Student: Let me start with the site itself. The target shows a greasy strand face, with Phe20, Phe22 and Val24 exposed, but acids (Asp16, Asp18, Glu44, Glu49) and bases (Arg113, Lys118) lie around it. How does one binder cover the grease without stranding those charges?

Tutor: That is the puzzle. Water is easily displaced from greasy side chains, but a charge or polar group that loses water needs a partner in return. The target is an AMP-binding enzyme C-terminal domain-containing protein from bacteria, and the binder is a nanobody. All the structures and outcomes we discuss are computed. Nobody has checked any of these effects at the bench; they are what models predict.

Student: Here are the two chains, each numbered straight through from its first residue.
Target: MLTDGWFHTGDIGYLDEDGFLFLVDRAKDMVLRSGENVYCAEVEAAIYEHPAVAEAAVFAVPDERHGEVVGVAVVLLPDAELTAADLQAHTRTLIAGFKVPEHVWFRDESLPRNANGKFVKRQLREDLVGTPTAV
Starting binder: QVQLVESGGGLVQAGDSLRLSCAASGRTSILNLYGWFRQAPGKERERVASIFTGAGYIDYADSVKGRFTISRDNAKRTLYLQMNTLKPEDTAVYYCAAKRLGRPTYWGQGTQVTVSS

A model of the two together, with the target as the first chain:
């Protein structure tokens, strides 16, 4: 039934061999890319597997060709190094290519969160979309 | 290279509260998924609560919802489990666990919690 952590049974969630579990409300947080649903939590989890990543928030970026494409704001751990290309290559080993972020912004400060500890993605989109990505 | 040490277990009566602590040391900056697990004699180890510090997700086993609260103090590198309204069924060895998502889990040695009726 479950294979390698992520599952889709009406909810999106994570369950591993040791019994770690968390569920994600899939309907709230997705990117609609050329008619394909890309759930941000799945993309975020793939990115969080990379040992250099401290924070990652995935969100929709407007795109003339696809309607929306996948973008991510990333904060690295201190002393860690990671390029956008390396992050994209890592992510591609874990999820389908169309889900891999096309836009990557590296940030020096902790990403904004609400009182519940969730990222404030509207603020991130407003601050970042239309600015140069970190190449 | 990561060590986890639980404390705060003990013998209490039904209805009492206990707070478990888990001190993490070593290369803890790579950790982003934390949990409390428990194992009663003759039973499989079961998840009690987990927290994913990246995106802020928290989950509880149904048997402890409303009674237990997981939390973490990042500055102290300490994971907590506040256990209220304890029941004899909560008697178990409680283990702290932590990992980087997708990687193997580090485990503590466990702390005994015994709830008498």
């Amino acid at each position: 039934m479950l294979t390698d952590g992520w599952f889709h049974t009406g909810d999106i969630g994570y369950l591993d061999e040791d019994g770690f579990l968390f569920l994600v409300d899939r309907a709230k947080d997705m990117v609609l890319r050329s008619g394909e649903n890309v759930y941000c939590a799945e993309v975020e989890a793939a990115i969080y597997e990379h040992p250099a990543v401290a924070e990652a928030a995935v969100f929709a970026v407007p795109d003339e060709r696809h309607g929306e494409v996948v973008g991510v704001a990333v904060v690295l751990l201190p002393d860690a190094e990671l390029t956008a290309a390396d992050l994209q290559a890592h992510t591609r080993t874990l999820i389908a290519g169309f889900k891999v972020p096309e836009h990557v912004w590296f940030r020096d400060e902790s990403l904004p969160r609400n009182a519940n500890g969730k990222f404030v993605k509207r603020q991130l989109r407003e601050d970042l979309v239309g600015t140069p990505t970190a190449v | 290279q990561v060590q986890l040490v639980e404390s705060g277990g003990g013998l209490v009566q039904a209805g009492d509260s206990l707070r478990l602590s888990c001190a993490a040391s070593g290369r803890t900056s790579i950790l982003n998924l934390y949990g409390w697990f428990r194992q009663a004699p003759g039973k499989e180890r079961e998840r009690v609560a987990s927290i994913f510090t990246g995106a802020g997700y928290i989950d509880y086993a149904d048997s402890v919802k409303g009674r237990f609260t997981i939390s973490r103090d990042n500055a102290k590198r300490t994971l907590y489990l506040q256990m209220n309204t304890l029941k004899p069924e909560d008697t178990a060895v409680y283990y702290c666990a932590a990992k980087r998502l997708g990687r193997p889990t580090y485990w503590g040695q466990g702390t005994q919690v015994t709830v008498s009726s």
The first variant changes two residues, one in CDR1 and one in CDR2. Does L33M/A55L strengthen or weaken the complex with the target?

Tutor: Strengthens it, by prediction, and it becomes the running best. Binder Met33 keeps Leu33's place against target Phe20 and Phe22. Binder Ala55 made only slight contact, whereas Leu55 reaches target Glu44, Tyr48 and Phe119. The extra greasy surface at 55 may help, but the mutations came together, so neither can claim the credit.

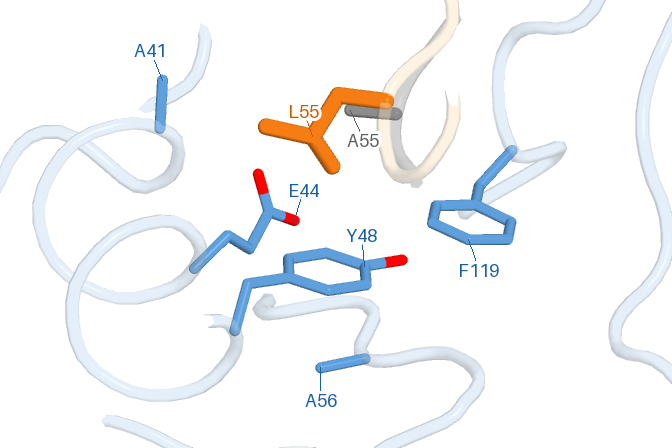
A55L in close-up, with the old side chain gray, the new one orange and target residues Glu44, Tyr48 and Phe119 among those in blue. These views use one predicted model apiece and draw its polar contacts as dashes; a bond that most other predictions lack is treated as absent in the text.

Student: I only have budget for variants that improve binding. Does F52N/L101H, one mutation in CDR2 and one in CDR3, qualify?

Tutor: It doesn't; predicted binding goes down a long way, and the running best stands. There, binder Phe52 covers target Phe22 and Tyr48, while binder Leu101 touches Tyr14, Ala45 and Glu49. With Asn52 and His101, the modelled placement is too uncertain to read contacts from. Swapping two greasy side chains for more polar ones probably costs cover, though the pair can't be split.

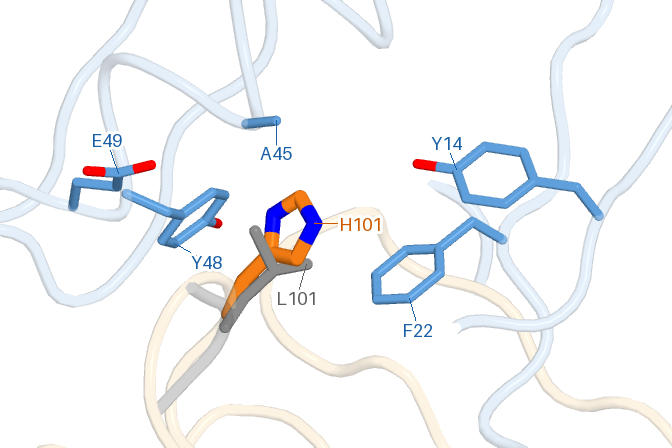
L101H in close-up, with target residues Tyr14, Ala45, Tyr48 and Glu49 among those drawn.

Student: How would binding to the target shift if the binder took on Y57R, in CDR2?

Tutor: It would likely weaken, so the mutation is dropped. Binder Tyr57 lies over target Phe22, Val24 and Lys118. Arg57 gives up those contacts for a side-chain hydrogen bond to the backbone of target Leu23, and binder Asp59 loses touch with Leu21. My inference is that a charged chain is a poor substitute for an aromatic ring on this greasy patch.

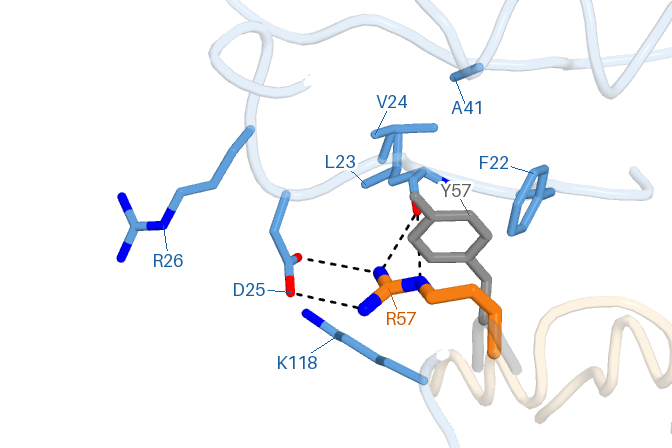
Y57R in close-up, with target residues Phe22, Leu23, Val24 and Lys118 among those drawn.

Student: Does G102S, in CDR3, strengthen or weaken the complex with the target?

Tutor: Weakens it, according to the predictions, and the running best is unchanged. That's awkward to explain, because binder Gly102 has only marginal contact with target Tyr14 and Glu49, while Ser102 gains a hydrogen bond to Asp4. Binder Lys99 also gains one to Tyr14, and Leu101 picks up Tyr48. Against that, Arg100 loses Glu49 and Leu101 loses Ala45. The contacts alone don't account for the result.

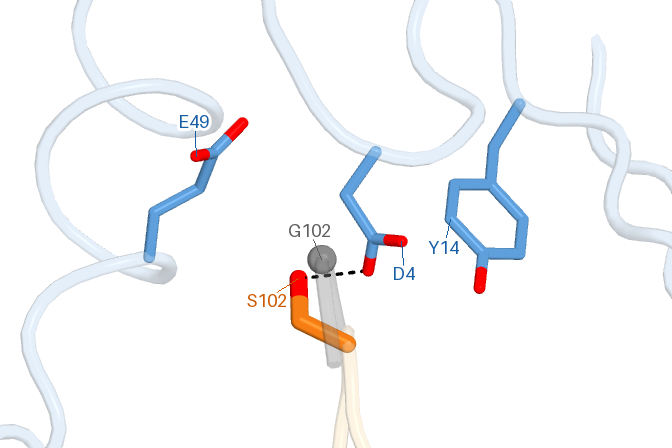
G102S in close-up, with target residues Asp4, Tyr14 and Glu49.

Student: Back to my budget for improvements: does G54F/T105V qualify? That's one mutation in CDR2 and one in CDR3.

Tutor: It doesn't; binding is predicted to fall sharply, and neither mutation is kept. Binder Gly54 uses its own backbone to hydrogen-bond target Tyr48 and Arg113. Phe54 covers Phe22 and Tyr48 instead, and those bonds are gone. At 105, Val still touches Asp18 and Phe20 but loses Thr's hydrogen bond to Asp18. Lost polar contacts may outweigh the added grease, but we can't say which mutation does the harm.

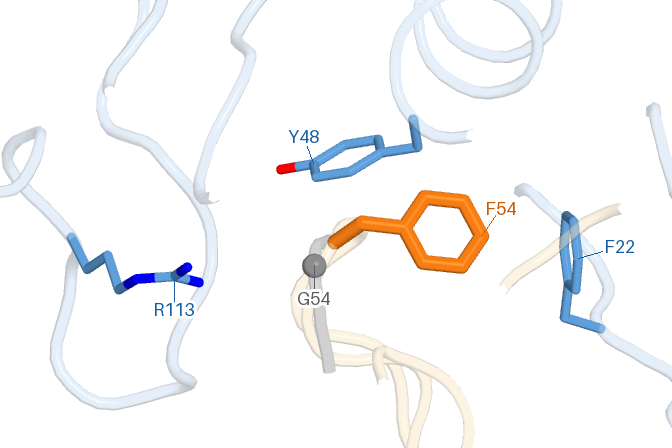
G54F in close-up, with target residues Phe22, Tyr48 and Arg113.

Student: How would binding shift if the binder took on N32R, in CDR1?

Tutor: It would probably weaken, and by a lot, so Asn32 stays. Locally that's surprising. The Asn32 side chain hydrogen-bonds the backbone of target Tyr48; Arg32 keeps that bond, adds one to the backbone of Val53 and lies against Tyr48. The losses are in CDR2: Gly54 drops its bond to Arg113, Leu55 leaves Phe119 and Tyr57 leaves Lys118. Perhaps the bulkier side chain disturbs that loop, but the contacts don't prove it.

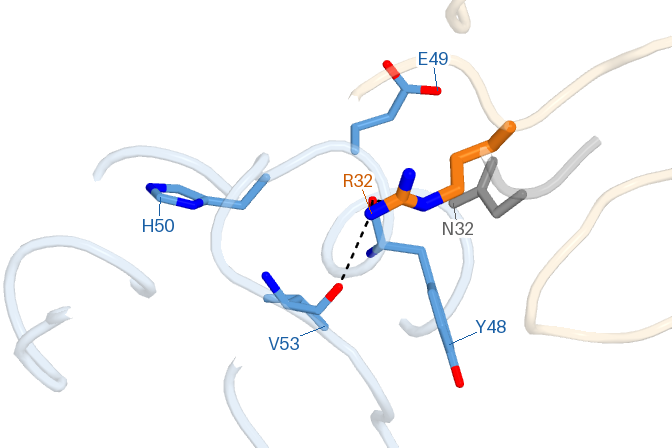
N32R in close-up, with target residues Tyr48, Glu49, His50 and Val53.

Student: Position 55 again, now Leu in the running best. Does L55F strengthen or weaken the complex with the target?

Tutor: Weakens it, and the predicted drop is large; Leu55 remains. Phe55 still reaches target Glu44 and Tyr48 and adds Trp6 and Ala45, but it loses Phe119. Around it, binder Phe52 leaves Tyr48, Gly54 loses its bond to Arg113 and Tyr57 leaves Lys118. A ring may simply be too big here, pushing its neighbors off their contacts.

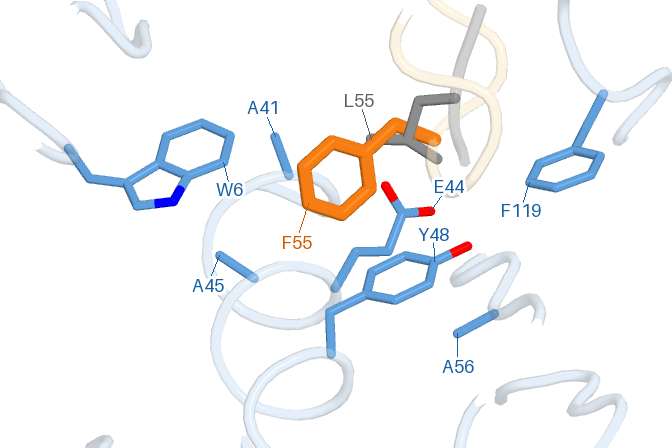
L55F in close-up, with target residues Trp6, Glu44, Ala45, Tyr48 and Phe119 among those drawn.

Student: Would D59N, at the far end of CDR2, earn a place in my budget?

Tutor: It qualifies; predicted binding goes up, and D59N is carried forward. Both Asp59 and Asn59 rest against target Leu21, so the direct contact looks the same. Elsewhere, binder Gly56 gains a backbone hydrogen bond to Lys118, while Ser50 loses Phe20. A likely reason is charge: Asn is the same size as Asp but brings no negative charge to a greasy neighbor.

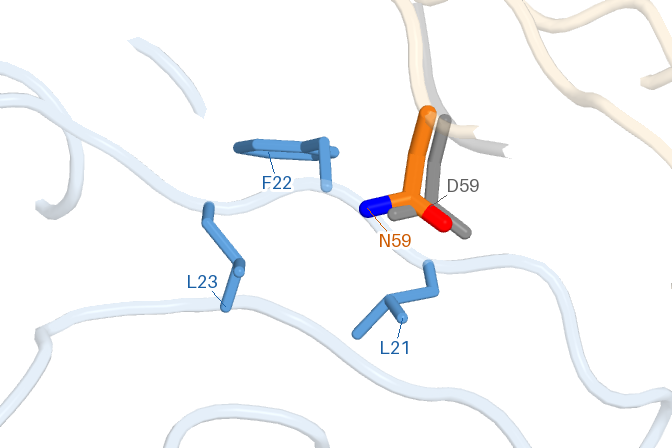
D59N in close-up, with target residues Leu21, Phe22 and Leu23.

Student: How would binding to the target shift with R100K, in CDR3? The positive charge is kept.

Tutor: It would likely weaken, so Arg100 stays in the running best. Its side chain hydrogen-bonds the backbone of target Tyr48, His50 and Val53, and lies against Glu49 and Pro51. Lys100 keeps only the bond to Tyr48 and the contact with Pro51, and binder Asn32 loses its own bond to Tyr48. Charge alone seems not to be enough: Arg has more hydrogen-bonding groups to offer than Lys.

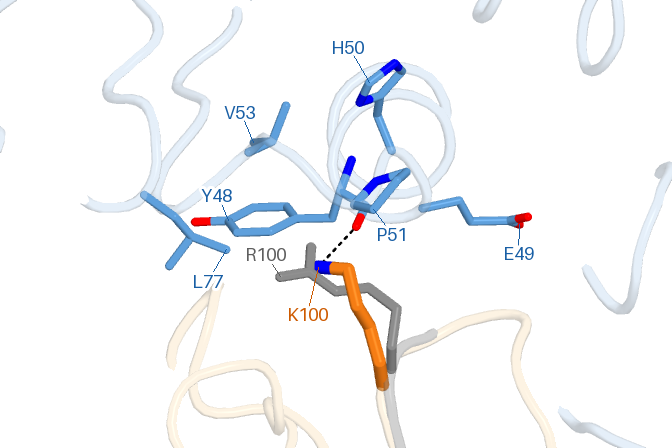
R100K in close-up, with target residues Tyr48, His50, Pro51 and Val53 among those drawn.

Student: Does S50A, in CDR2, strengthen or weaken the complex with the target?

Tutor: Strengthens it, the predictions say, and Ala50 joins the running best. Ser50 had a side-chain hydrogen bond to the backbone of target Leu21. Ala50 gives that up and sits against Phe20 and Phe22. Other contacts move too: binder Ile30 reaches Leu77, Phe52 reaches Trp6, and Gly54 swaps its bonds to Tyr48 and Arg113 for a backbone-to-backbone one with Gly117. Asn32 loses its bond to Tyr48. A small nonpolar group probably suits the two Phe rings better than a hydroxyl.

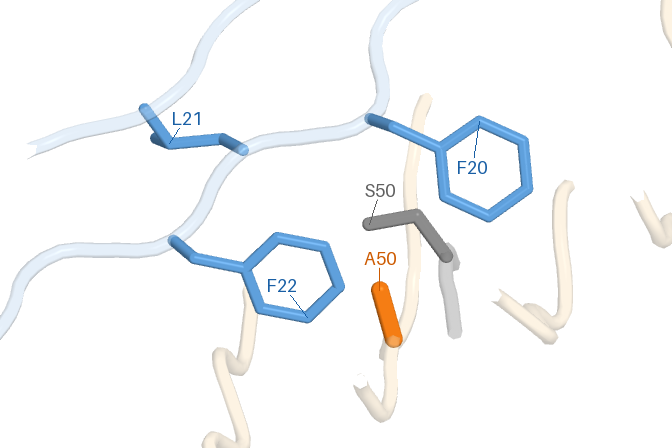
S50A in close-up, with target residues Phe20, Leu21 and Phe22.

Student: If grease suits that spot, does A50F qualify for my improvements-only budget?

Tutor: It doesn't; binding is expected to go down steeply, and Ala50 stays. Phe50 touches target Phe20 and Leu21 but no longer Phe22. Binder Ile30 loses Leu77, Phe52 loses Trp6 and Gly54 loses its bond to Gly117. Asn32 regains its bond to Tyr48, which evidently isn't enough. The likely problem is size: there seems to be little room between the two surfaces.

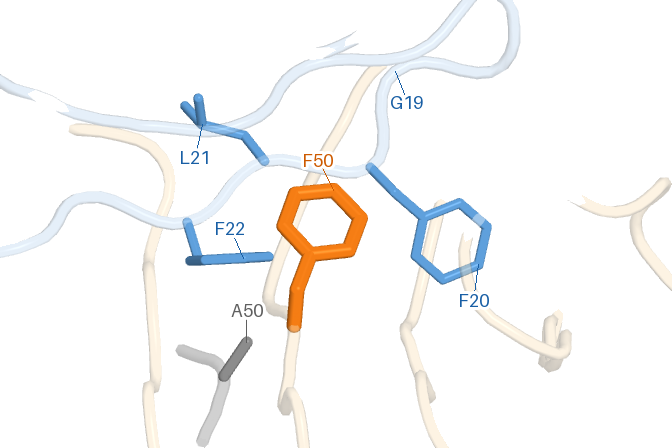
A50F in close-up, with target residues Gly19, Phe20, Leu21 and Phe22.

Student: How would binding shift if the binder took on I51Q, next door in CDR2?

Tutor: It would probably weaken, and strongly, so the mutation is rejected. Neither Ile51 nor Gln51 does more than graze target Phe22, so direct contact can't be the explanation. What changes is nearby: binder Gly54 loses its backbone bonds with Gly117 and Phe119, and Ile30 loses Leu77, while Thr53 gains a backbone bond to Arg113. Putting a polar chain where a greasy one sat may unsettle the loop, but that's a guess.

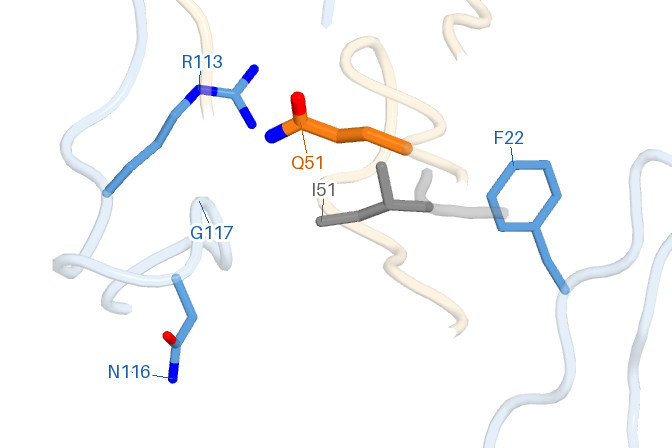
I51Q in close-up, with target residues Phe22, Arg113, Asn116 and Gly117.

Student: Does G56S, also in CDR2, strengthen or weaken the complex with the target?

Tutor: Weakens it, with a large predicted loss, so Gly56 is retained. Gly56 only brushes target Lys118, and Ser56 adds a side-chain hydrogen bond to the backbone of Gly117. Yet binder Gly54 loses its backbone bonds with Gly117 and Phe119, gaining one to Tyr48, and Arg100 loses Leu77. One new bond seems a poor trade if even a small side chain displaces the loop.

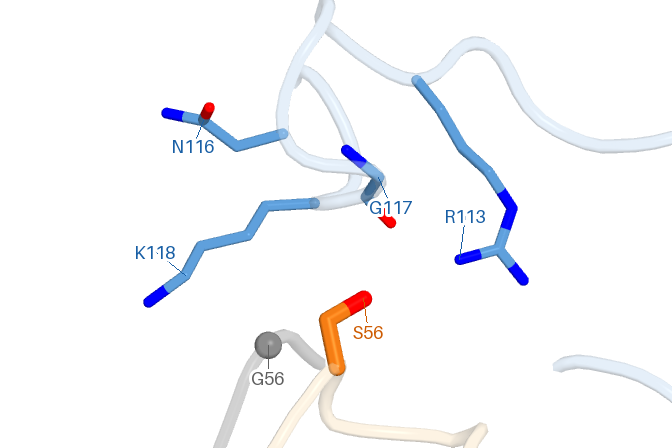
G56S in close-up, with target residues Arg113, Asn116, Gly117 and Lys118.

Student: Arg100 again, this time with a ring: does R100Y fit my budget?

Tutor: It doesn't; predicted binding drops heavily, and the running best holds. In it, the Arg100 side chain hydrogen-bonds the backbone of target His50, Pro51 and Val53, and rests on Leu77. With Tyr100 the model gives no placement reliable enough to show what replaces them. Tyr has no positive charge and fewer hydrogen-bonding groups, which fits the milder loss with Lys.

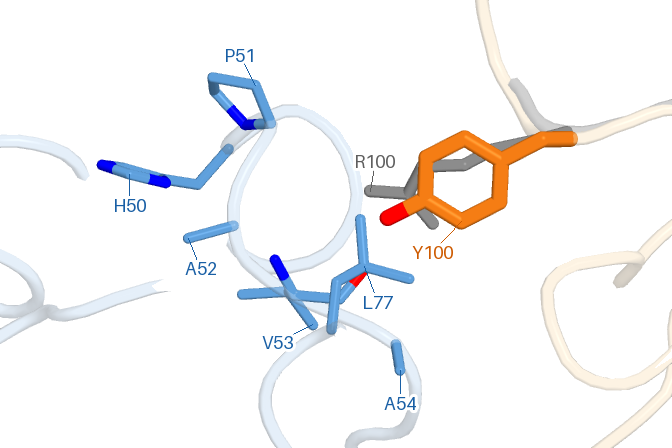
R100Y laid onto the earlier design's pose, with target residues His50, Pro51, Val53 and Leu77 among those drawn.

Student: How would binding to the target shift if the binder took on I30F, in CDR1?

Tutor: It would probably not shift, so there's no reason to replace the running best. Ile30 and Phe30 both lie against target Leu77. Binder Gly54 loses its backbone bond with Gly117 and Arg100 loses Leu77, but the prediction stays about level. One greasy side chain seems to do the job as well as the other.

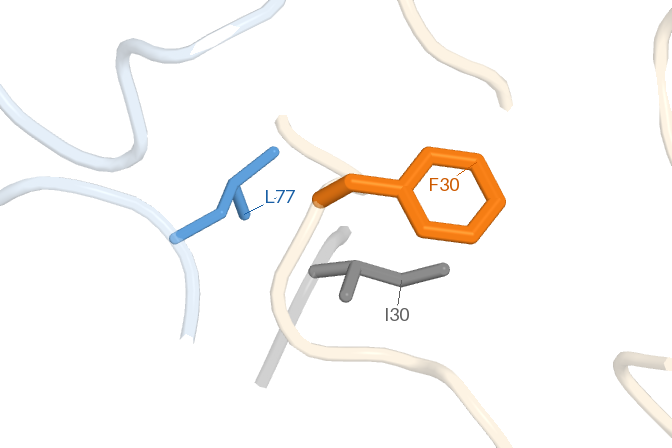
I30F in close-up, with target residue Leu77.

Student: The running best has changed since Y57R first came up. Does Y57R now strengthen or weaken the complex with the target?

Tutor: Weakens it, and this time the predicted loss is large. Tyr57 now covers target Trp6, Phe22 and Val24. Arg57 forms a salt bridge with Asp25 instead, and binder Asn32, Asn59 and Arg100 each gain a hydrogen bond to target backbone. But Ile30 loses Leu77, Phe52 loses Trp6 and Arg47 loses its bond to Gly19's backbone. As before, losing the ring over the greasy patch probably costs more than the new polar contacts return.

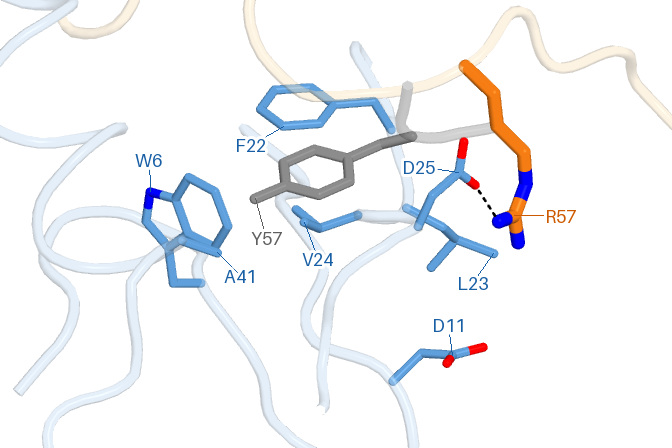
Y57R in close-up on the later design, with target residues Trp6, Phe22, Val24 and Asp25 among those drawn.

Student: Does A50Y qualify, then? It's a ring with a hydroxyl that could bond.

Tutor: It doesn't; binding is predicted to go down markedly, and Ala50 survives. Tyr50 does hydrogen-bond the backbone of target Leu21 and Phe22, and it touches Phe20 and Leu21. But binder Met33 loses Tyr14 and Phe22, and Ile30 loses Leu77. Bulk is again the likeliest culprit, since added bonds don't rescue it.

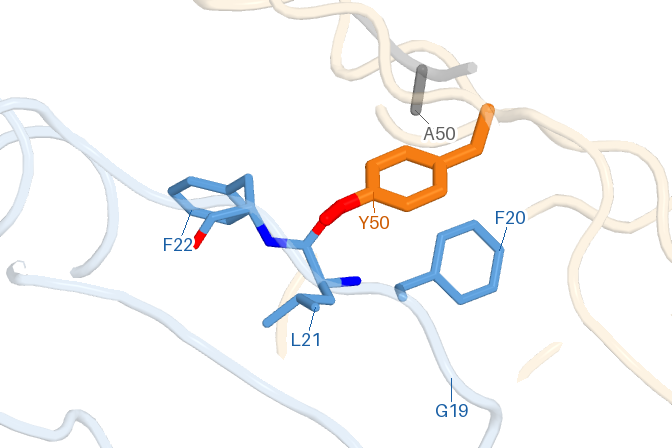
A50Y in close-up, with target residues Gly19, Phe20, Leu21 and Phe22.

Student: And how would binding shift with A50K? Target Asp16 and Asp18 aren't far off.

Tutor: It would likely weaken, again by a lot, and the running best keeps Ala50. Lys50 touches target Phe22 but not Phe20, and forms no salt bridge with either acid. Binder Met33 loses Tyr14, Phe37 loses Gly19 and Arg47 loses Leu21. A long charged chain appears to suit this greasy, tight spot no better than a ring does.

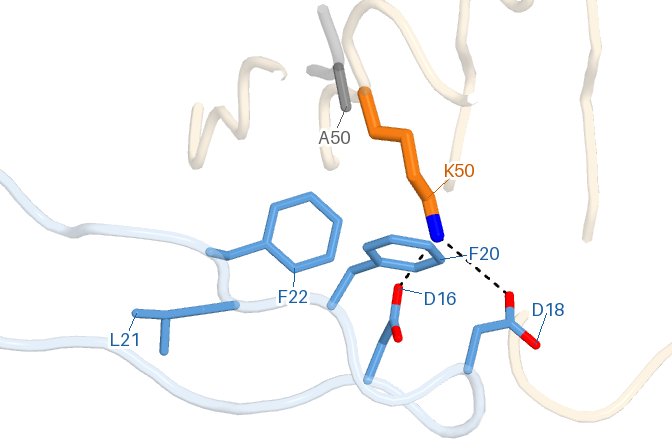
A50K in close-up, with target residues Asp16, Asp18, Phe20, Leu21 and Phe22.

Student: So where does that leave the binder?

Tutor: The overall best is the start plus L33M, A55L, D59N and S50A, and it is predicted to bind far better than the start did.
Final binder: QVQLVESGGGLVQAGDSLRLSCAASGRTSILNMYGWFRQAPGKERERVAAIFTGLGYINYADSVKGRFTISRDNAKRTLYLQMNTLKPEDTAVYYCAAKRLGRPTYWGQGTQVTVSS

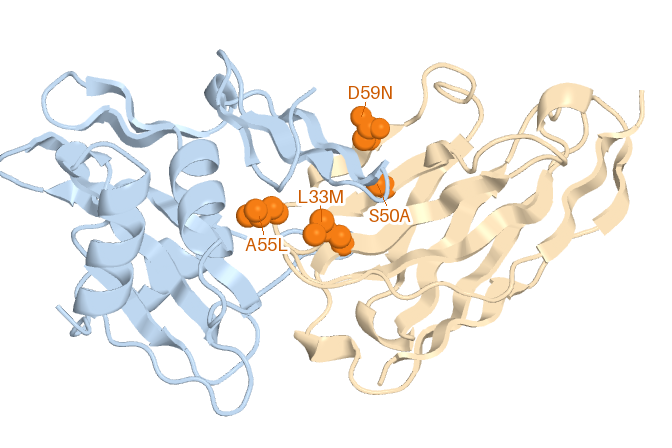
The whole final complex, with the target pale blue, the binder pale orange and the side chains that differ from the start as orange spheres.

Student: What does this target want from a binder?

Tutor: The predictions favor grease on the strands, with limits on size. At 50, choose something small and nonpolar: Ala beats Ser, while Phe, Tyr and Lys all do badly. At 57, keep Tyr's ring over Phe22 and Val24, since Arg fails on two backgrounds. At 55, Leu is favored over Phe; its gain over Ala came alongside L33M, so that part is less certain. At 30, Ile and Phe do about equally well. At 59, neutral Asn is favored over Asp.

For the exposed backbone around His50 to Val53, position 100 wants Arg; Lys is worse and Tyr far worse. In CDR2, keep Gly56 and Ile51. Gly54 probably matters too, through its backbone bonds, but it was tested only together with T105V. Phe52 and Leu101 also look worth keeping, though they were changed only as a pair. Asn32 and Gly102 are favored over Arg and Ser, for reasons the contacts leave open.

Lys99 meets Asp16 and Asp18 with a salt bridge in the final model. It was never varied, so keeping it is sensible chemistry, not a tested lesson.

What to avoid is bulk at 50, charge in place of the ring at 57, and side chains on CDR2's glycines. And don't judge a mutation by its new bond alone: several variants gained one and were still predicted to bind worse, often as neighboring contacts were lost.